The target is a Sel1 repeat family protein from Parvularcula, possibly a single domain of it: MSIETRIEEILSAERVPSADEMYRMGIEASTGVEGGGVDLVAAHKWFNLAALQGNEEAMFYRRQITEEMDSRQVAAAQRDAREWLRKHRPAVTPAA

The starting binder is a 112-residue nanobody: EVQLVESGGGLVQAGGSLRLSCVASGITSISSIMAWYRQPPGNERDWVATILVDLAAYADSVKGRFTVSRDNAKNTLYLQMNSLEPEDTATYYCWDNKNKIWGQGTLVTVSS

The two are predicted to dock like this:
């Protein structure tokens, strides 16, 4: 089973990855395991999401990789994290 | 100005070992993300290993045989290569992700 297939299965089942799974996804994106290509925007997104769920190691590595990113990359990662949360959180009742 | 200089390459027989060094100058510290790439003769540059602070990832072809490490006090990145094979023959390049620079390369030749 490919990595893409596994990720798609998680999203199709609407399962939220654990903080540890998000942390590992951040490590993989920041080291480029499958192609040697570092994707710091994706890494920052996953570390940010893992940190929001209490993963302290993700907080540390997010800070480290941020020093390697420009402001456009950080803004993109922050937008991607917000969009991910919107898609994977229960809908909230509009202000009533 | 930041410069990376690789060293430690040479001719070695299959099964042998080499340790490559990549020394950075013109900076106070090397990037949190550093990498090794290699370019076999007549081929494109291939990823070998990346280190994020103290965590490393490796290409499948070198996993278990190569180890990347860093010495921040010396601004140096290392690649320990064990159990070398003829297919490891290449020019090895150091990559500093923060500064977006390559070293000049060091040639490794593994004879059978």
């Amino acid at each position: 089973m490919s990595i893409e297939t596994r990720i798609e299965e998680i999203l199709s089942a609407e399962r939220v990855p654990s903080a540890d799974e998000m942390y590992r996804m951040g490590i993989e994106a920041s080291t480029g395991v499958e192609g040697g290509g570092v994707d710091l925007v994706a890494a920052h997104k996953w570390f940010n999401l893992a940190a929001l769920q209490g993963n302290e190691e993700a907080m540390f590595y997010r800070r480290q990789i941020t020093e390697e990113m420009d402001s456009r990359q950080v803004a993109a990662a922050q937008r991607d994290a917000r969009e991910w949360l919107r898609k994977h959180r229960p809908a909230v009742t509009p202000a009533a | 100005e930041v410069q990376l200089v690789e060293s430690g390459g040479g001719l070695v027989q299959a099964g042998g070992s080499l340790r490559l060094s990549c020394v950075a100058s013109g900076i106070t510290s090397i990037s949190s993300i550093m990498a090794w790439y290699r370019q076999p003769p007549g081929n494109e540059r291939d990823w070998v290993a990346t280190i994020l602070v103290d965590l490393a990832a490796y290409a499948d072809s070198v996993k278990g045989r190569f180890t990347v490490s860093r010495d921040n006090a010396k601004n140096t990145l290392y690649l320990q290569m064990n159990s070398l094979e003829p297919e490891d023959t290449a020019t090895y390049y150091c990559w500093d992700n923060k500064n977006k620079i390559w070293g000049q390369g060091t040639l490794v030749t593994v004879s059978s």

Residues are numbered sequentially along each chain, without an antibody numbering scheme. Nothing here is measured: all structures and effects on binding are computed.

The site is mostly helical. On the target, Y23, I27, F47, F60, Y61 and I65 supply nonpolar surface, S30 and T31 lead into a loop carrying G32, V33 and V38, and Q64, E67 and E68 form a polar patch. The starting nanobody meets that patch with CDR1 and CDR3, lays CDR2 against target I27, T31, F60 and Y61, and reaches the loop with framework residues Y37 and W47.

## Mutant 1: S32H

Binder S32, in CDR1, hydrogen-bonds to target Q64 and, through its backbone, to target E68. With histidine there, the mutant ranks far worse than the start. No reliable binding pose emerges, so there are no new contacts to inspect. The larger ring may be hard to accommodate in this particular sequence context.

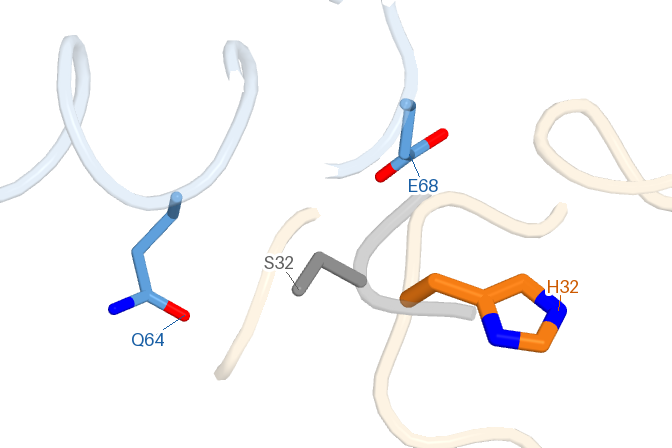
Binder S32H near target Q64 and E68, with the old side chain in gray, the new one in orange and target residues in blue. In every panel, a dashed line is a polar contact in that particular model; the text counts only contacts that most of the models share.

## Mutant 2: I33K

The next CDR1 residue, I33, rests against target E68. Substituting lysine is predicted to be severely damaging, and the complex cannot be placed with confidence. A salt bridge to the glutamate might seem attractive, but target V38, L40 and I65 are also nearby, and a long, charged chain probably fits poorly among them.

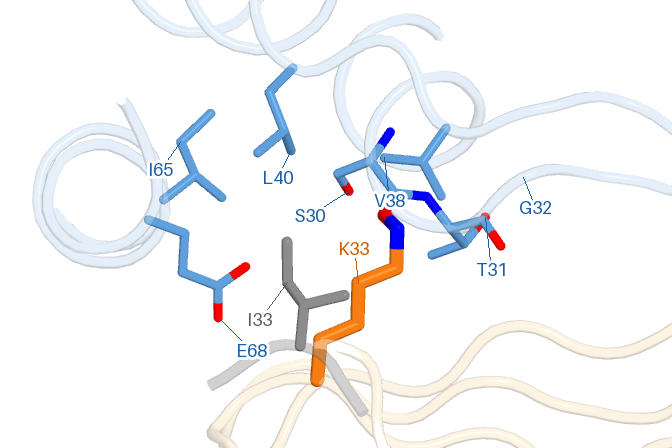
Binder I33K with target S30, T31, V38, L40, I65 and E68.

## Mutant 3: L55Y

In CDR2, L55 packs against target I27 and Y61. Tyrosine is expected to enhance affinity, and this mutant becomes the running best.

Y55 keeps the contact with I27 but not with Y61. Elsewhere, binder S32 trades its hydrogen bond to target Q64 for another to E68, binder I33 leaves E68, and binder N97 settles against target V38. A broad aromatic ring may cover the nonpolar surface at I27 better, although the small rearrangements across the interface could also contribute.

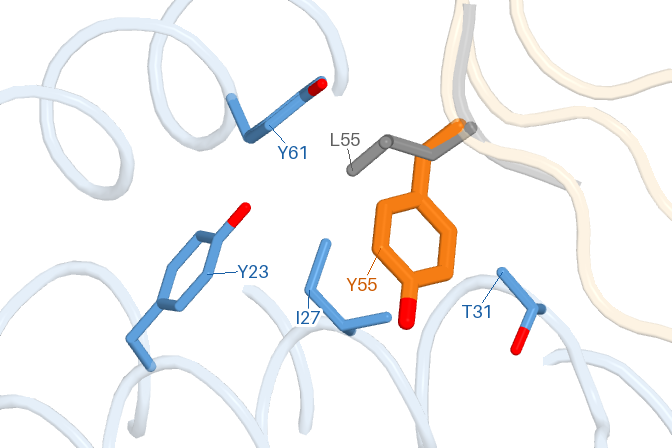
Binder L55Y with target Y23, I27, T31 and Y61.

## Mutant 4: T28S, I30M and S32H

These substitutions all lie in CDR1. Binder T28 and I30 have no persistent contact with the target, while S32 now hydrogen-bonds to target E68. The combination is inferior to the running best by the score.

S28 and M30 also stay clear of the target, and H32 leans on E68 without hydrogen-bonding. Binder I33 returns to E68, but the bonds from binder S31 to target E68 and binder D54 to target Y61 disappear. Those polar losses may explain the decline, though no single substitution can be blamed.

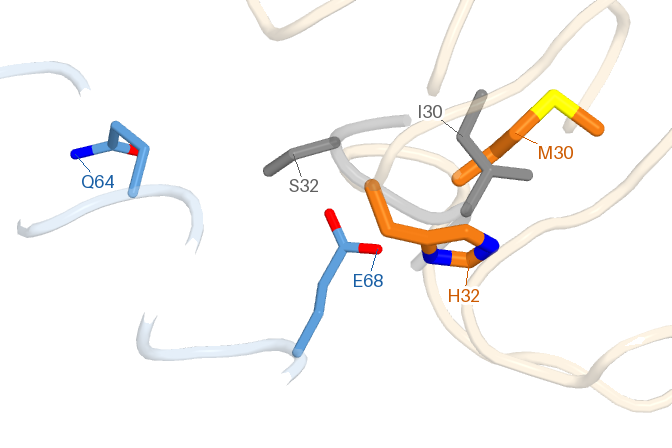
Binder S32H and I30M, shown with target Q64 and E68.

## Mutant 5: V53G

Binder V53, in CDR2, nestles against target F60, Y61 and Q64. Removing its side chain is predicted to impair binding. Glycine only grazes Q64. Binder S32 shifts a hydrogen bond from target E68 to Q64, and binder I33 and L52 pick up target E68 and I65, respectively. These adjustments apparently cannot make up for the lost packing against the aromatic rings, and glycine may also loosen the loop.

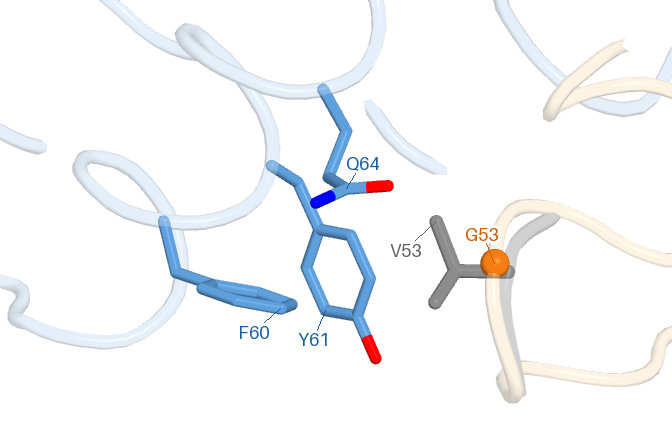
Binder V53G with target F60, Y61 and Q64.

## Mutant 6: Y55M

Here methionine replaces the CDR2 tyrosine that lies on target I27. The mutant ranks worse, so Y55 stays. M55 touches both I27 and Y61 on the target, and binder L52 gains target F47 and I65, so the contacts alone do not explain the result. Since tyrosine outranks both leucine and methionine, the position may prefer a rigid, flat ring to an aliphatic chain.

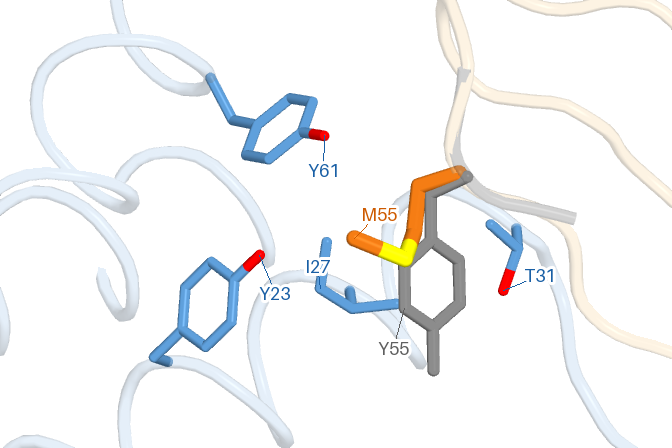
Binder Y55M with target Y23, I27, T31 and Y61.

## Mutant 7: D54R

Binder D54, also in CDR2, hydrogen-bonds to target Y61. Reversing its charge with arginine is expected to reduce affinity. R54 lies against target F60 instead, and binder S31 loses its bond to target E68. A short carboxylate is a good acceptor for a tyrosine hydroxyl, and the arginine's packing seems a poor exchange for the lost bonds.

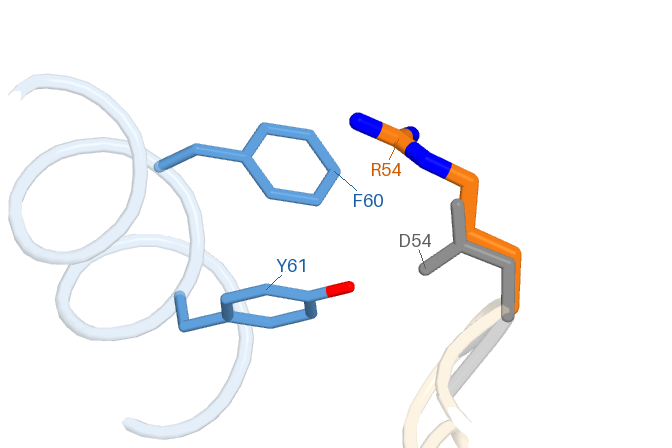
Binder D54R with target F60 and Y61.

## Mutant 8: T50E

At the base of CDR2, T50 packs against target T31 and hydrogen-bonds to its backbone. Glutamate ranks far below the running best and leaves the docking uncertain. Threonine can donate a hydrogen bond from a compact side chain, whereas glutamate is longer, normally only accepts, and would probably bury a charge here.

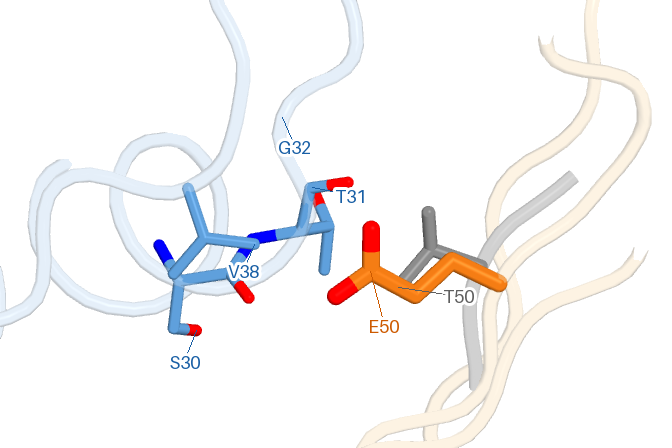
Binder T50E with target S30, T31, G32 and V38.

## Mutant 9: Y55P, A57Y and N97S

In CDR2, Y55 contacts target I27 and A57 contacts target T31, while N97 in CDR3 contacts target V38. Changing them together is predicted to impair binding severely, and no dependable complex is modelled. Proline removes the aromatic ring and constrains the backbone, tyrosine could crowd T31, and serine shortens the reach toward V38. Any of these could be responsible.

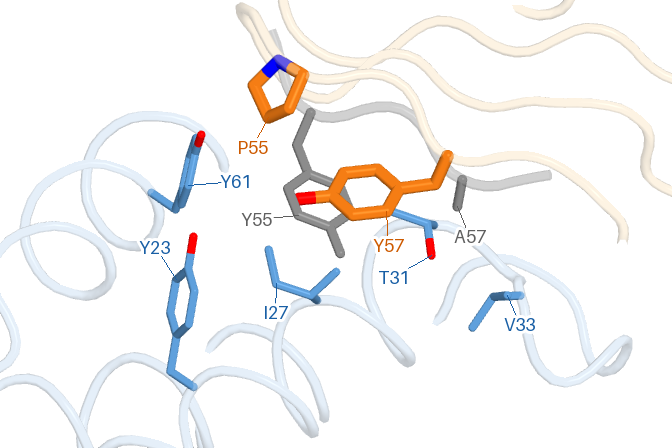
Binder A57Y and Y55P with target Y23, I27, T31, V33 and Y61.

## Mutant 10: S32H, A56P and N99R

Binder S32 hydrogen-bonds to target E68, whereas A56 in CDR2 and N99 in CDR3 make no lasting target contact. This mutant ranks far better, and all its substitutions carry forward into the new running best.

H32 hydrogen-bonds to target Q64 and E67, packs against Q64 and E68, and keeps the backbone bond to E68. Imidazole, which can donate, accept and pack, suits such a patch. Yet histidine also appears in mutants 1 and 4, both of which rank lower than their parents, so it cannot take the credit alone. Neither P56 nor R99 contacts the target steadily, but proline may stiffen CDR2 and arginine may complement the target's acidic surface from a distance.

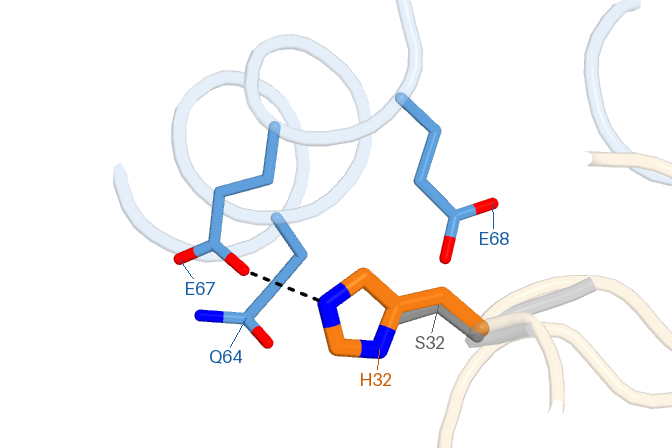
Binder S32H with target Q64, E67 and E68.

## Mutant 11: T50V

Valine has nearly the shape of binder T50, which still packs on target T31 and bonds to its backbone, but carries a methyl in place of the hydroxyl. The substitution is predicted to be highly damaging. V50 retains the packing and loses the hydrogen bond, and binder A57 slips off T31. Taken with the glutamate result, this suggests that the position needs a small hydrogen-bond donor and that shape alone is insufficient.

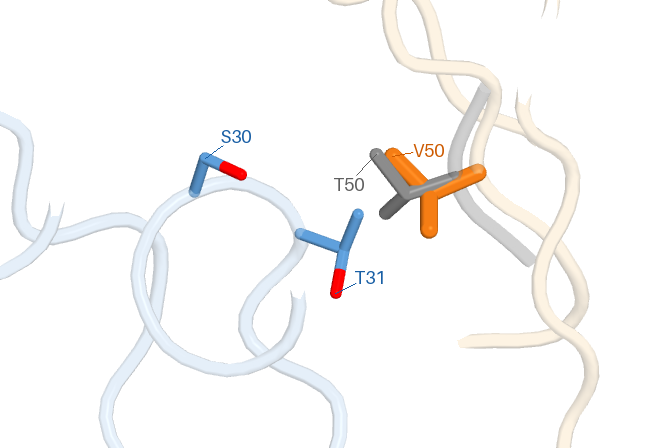
Binder T50V with target S30 and T31.

## Mutant 12: I33W

In the running best, I33 of CDR1 packs against target S30 and V38. Tryptophan there is far inferior by the score, and no convincing pose is found. The indole is probably too large for the space beside the target's loop. Lysine also does badly here, which points to a compact, nonpolar side chain.

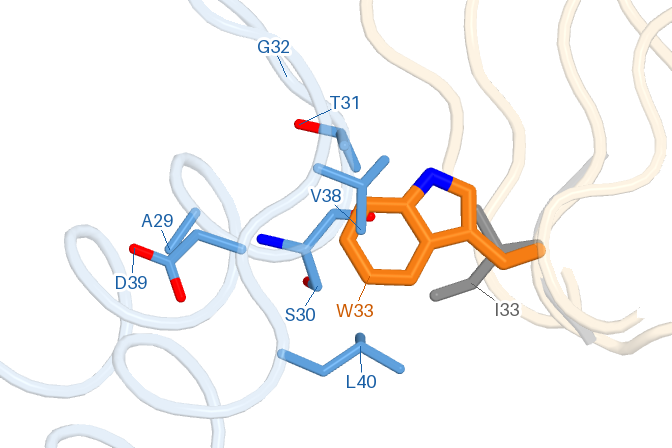
Binder I33W, laid onto the earlier design's pose, with target S30, T31, G32, V38 and L40.

## Mutant 13: V53L

This substitution adds a carbon to binder V53, the residue against target F60, Y61 and Q64. A large drop in affinity is predicted. L53 touches the same residues and binder L52 gains target I65, while binder S31 loses its bond to target E68. That hardly accounts for so large an effect. With glycine also unfavorable, the likeliest reading is a close fit to valine's size and branching, which leucine disturbs.

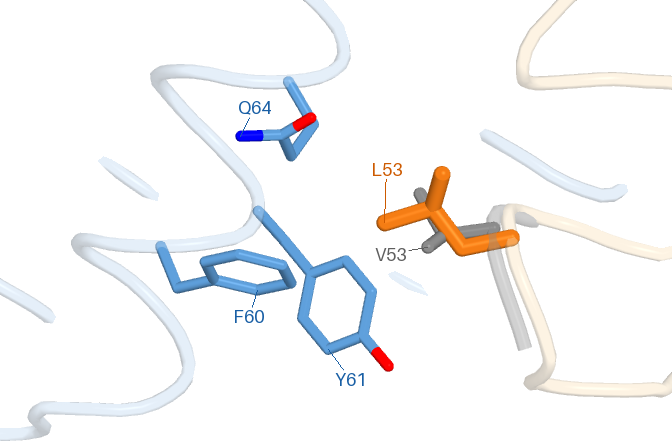
Binder V53L with target F60, Y61 and Q64.

## Mutant 14: T50D, L52R and Y58S

Within CDR2, T50 bonds to the backbone of target T31, L52 packs against target Y61, and Y58 brushes target V33. The mutant ranks far worse, with no trustworthy placement of the nanobody. Aspartate lacks the hydroxyl that seems to matter at position 50, and arginine brings charge to a nonpolar contact. Both are plausible causes, but their effects cannot be separated from each other or from Y58S.

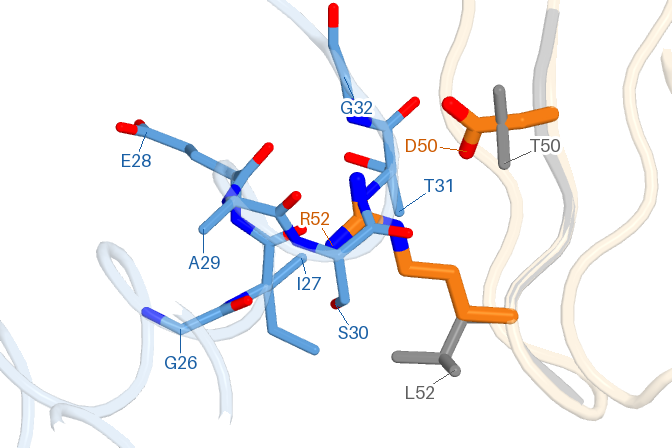
Binder L52R and T50D, laid onto the earlier design's pose, with target I27, S30, T31 and G32.

## Mutant 15: L52T, Y55N and N97R

Binder L52 lies against target Y61, Y55 now against both I27 and Y61, and N97 against target V38. Replacing them is expected to reduce affinity sharply, and the modelled pose is again unreliable. The CDR2 substitutions exchange large packing groups for small polar ones, while arginine adds bulk and charge beside a valine. Lost nonpolar packing is a reasonable guess, though none of these substitutions is tested alone.

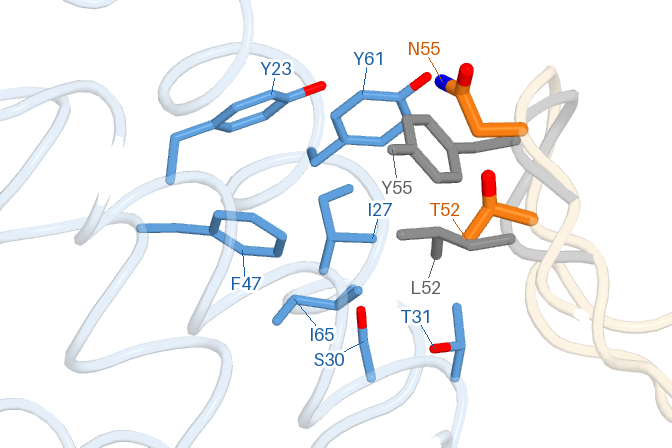
Binder L52T and Y55N, laid onto the earlier design's pose, with target Y23, I27, F47, Y61 and I65.

## Mutant 16: H32P

Binder H32 hydrogen-bonds to target Q64, E67 and E68 and packs against Q64 and E68. With proline, the design falls far below the running best. P32 keeps the packing but forms none of those bonds, and new contacts to target E68 from binder I33 and N97 do not compensate. Proline has neither a polar side chain nor a backbone NH, so the lost bonds are the probable cause, perhaps along with a change in loop shape.

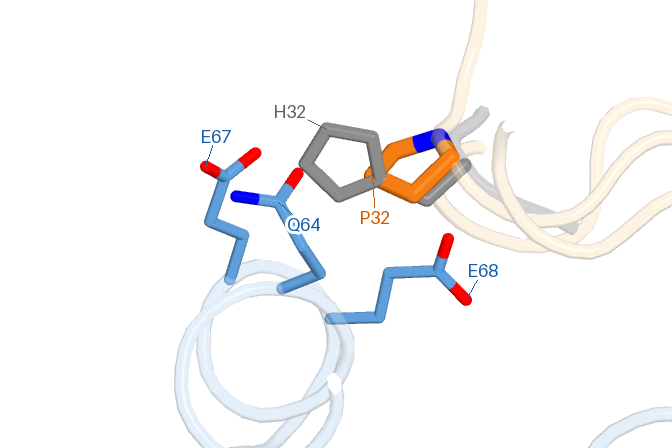
Binder H32P with target Q64, E67 and E68.

## The final design and what the target wants

The best design overall is mutant 10, which carries S32H, L55Y, A56P and N99R. It ranks far better than the start, and its interface is predicted with confidence.

Final sequence: EVQLVESGGGLVQAGGSLRLSCVASGITSISHIMAWYRQPPGNERDWVATILVDYPAYADSVKGRFTVSRDNAKNTLYLQMNSLEPEDTATYYCWDNKRKIWGQGTLVTVSS

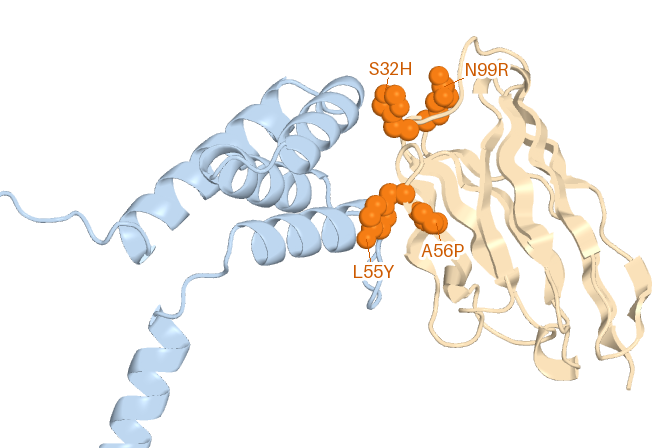
The whole final complex, with the target in pale blue, the binder in pale orange and the side chains that differ from the start as orange spheres.

At the target's Q64, E67 and E68, the predictions favor hydrogen bonding from binder S31 and H32, supported by packing from K98. Histidine is favored only in the design that also has P56 and R99, so these are best kept together. The backbone of target T31 calls for a small hydroxyl-bearing residue, threonine at binder position 50, with A57 packed alongside.

On the target's I27, F60 and Y61, the predictions favor valine at binder position 53 and an aromatic ring at 55. Binder L52 completes this packing, although it is never varied alone. Around target S30, V33 and V38, a compact hydrophobe is preferred at binder position 33, with W47 and N97 providing further contact.

The substitutions to avoid, by these predictions, are charge or bulk at binder position 33, loss of the hydroxyl at 50, glycine or leucine at 53, arginine at 54 and proline at 32. New contacts alone are a poor guide, since several mutants gain them and still rank worse.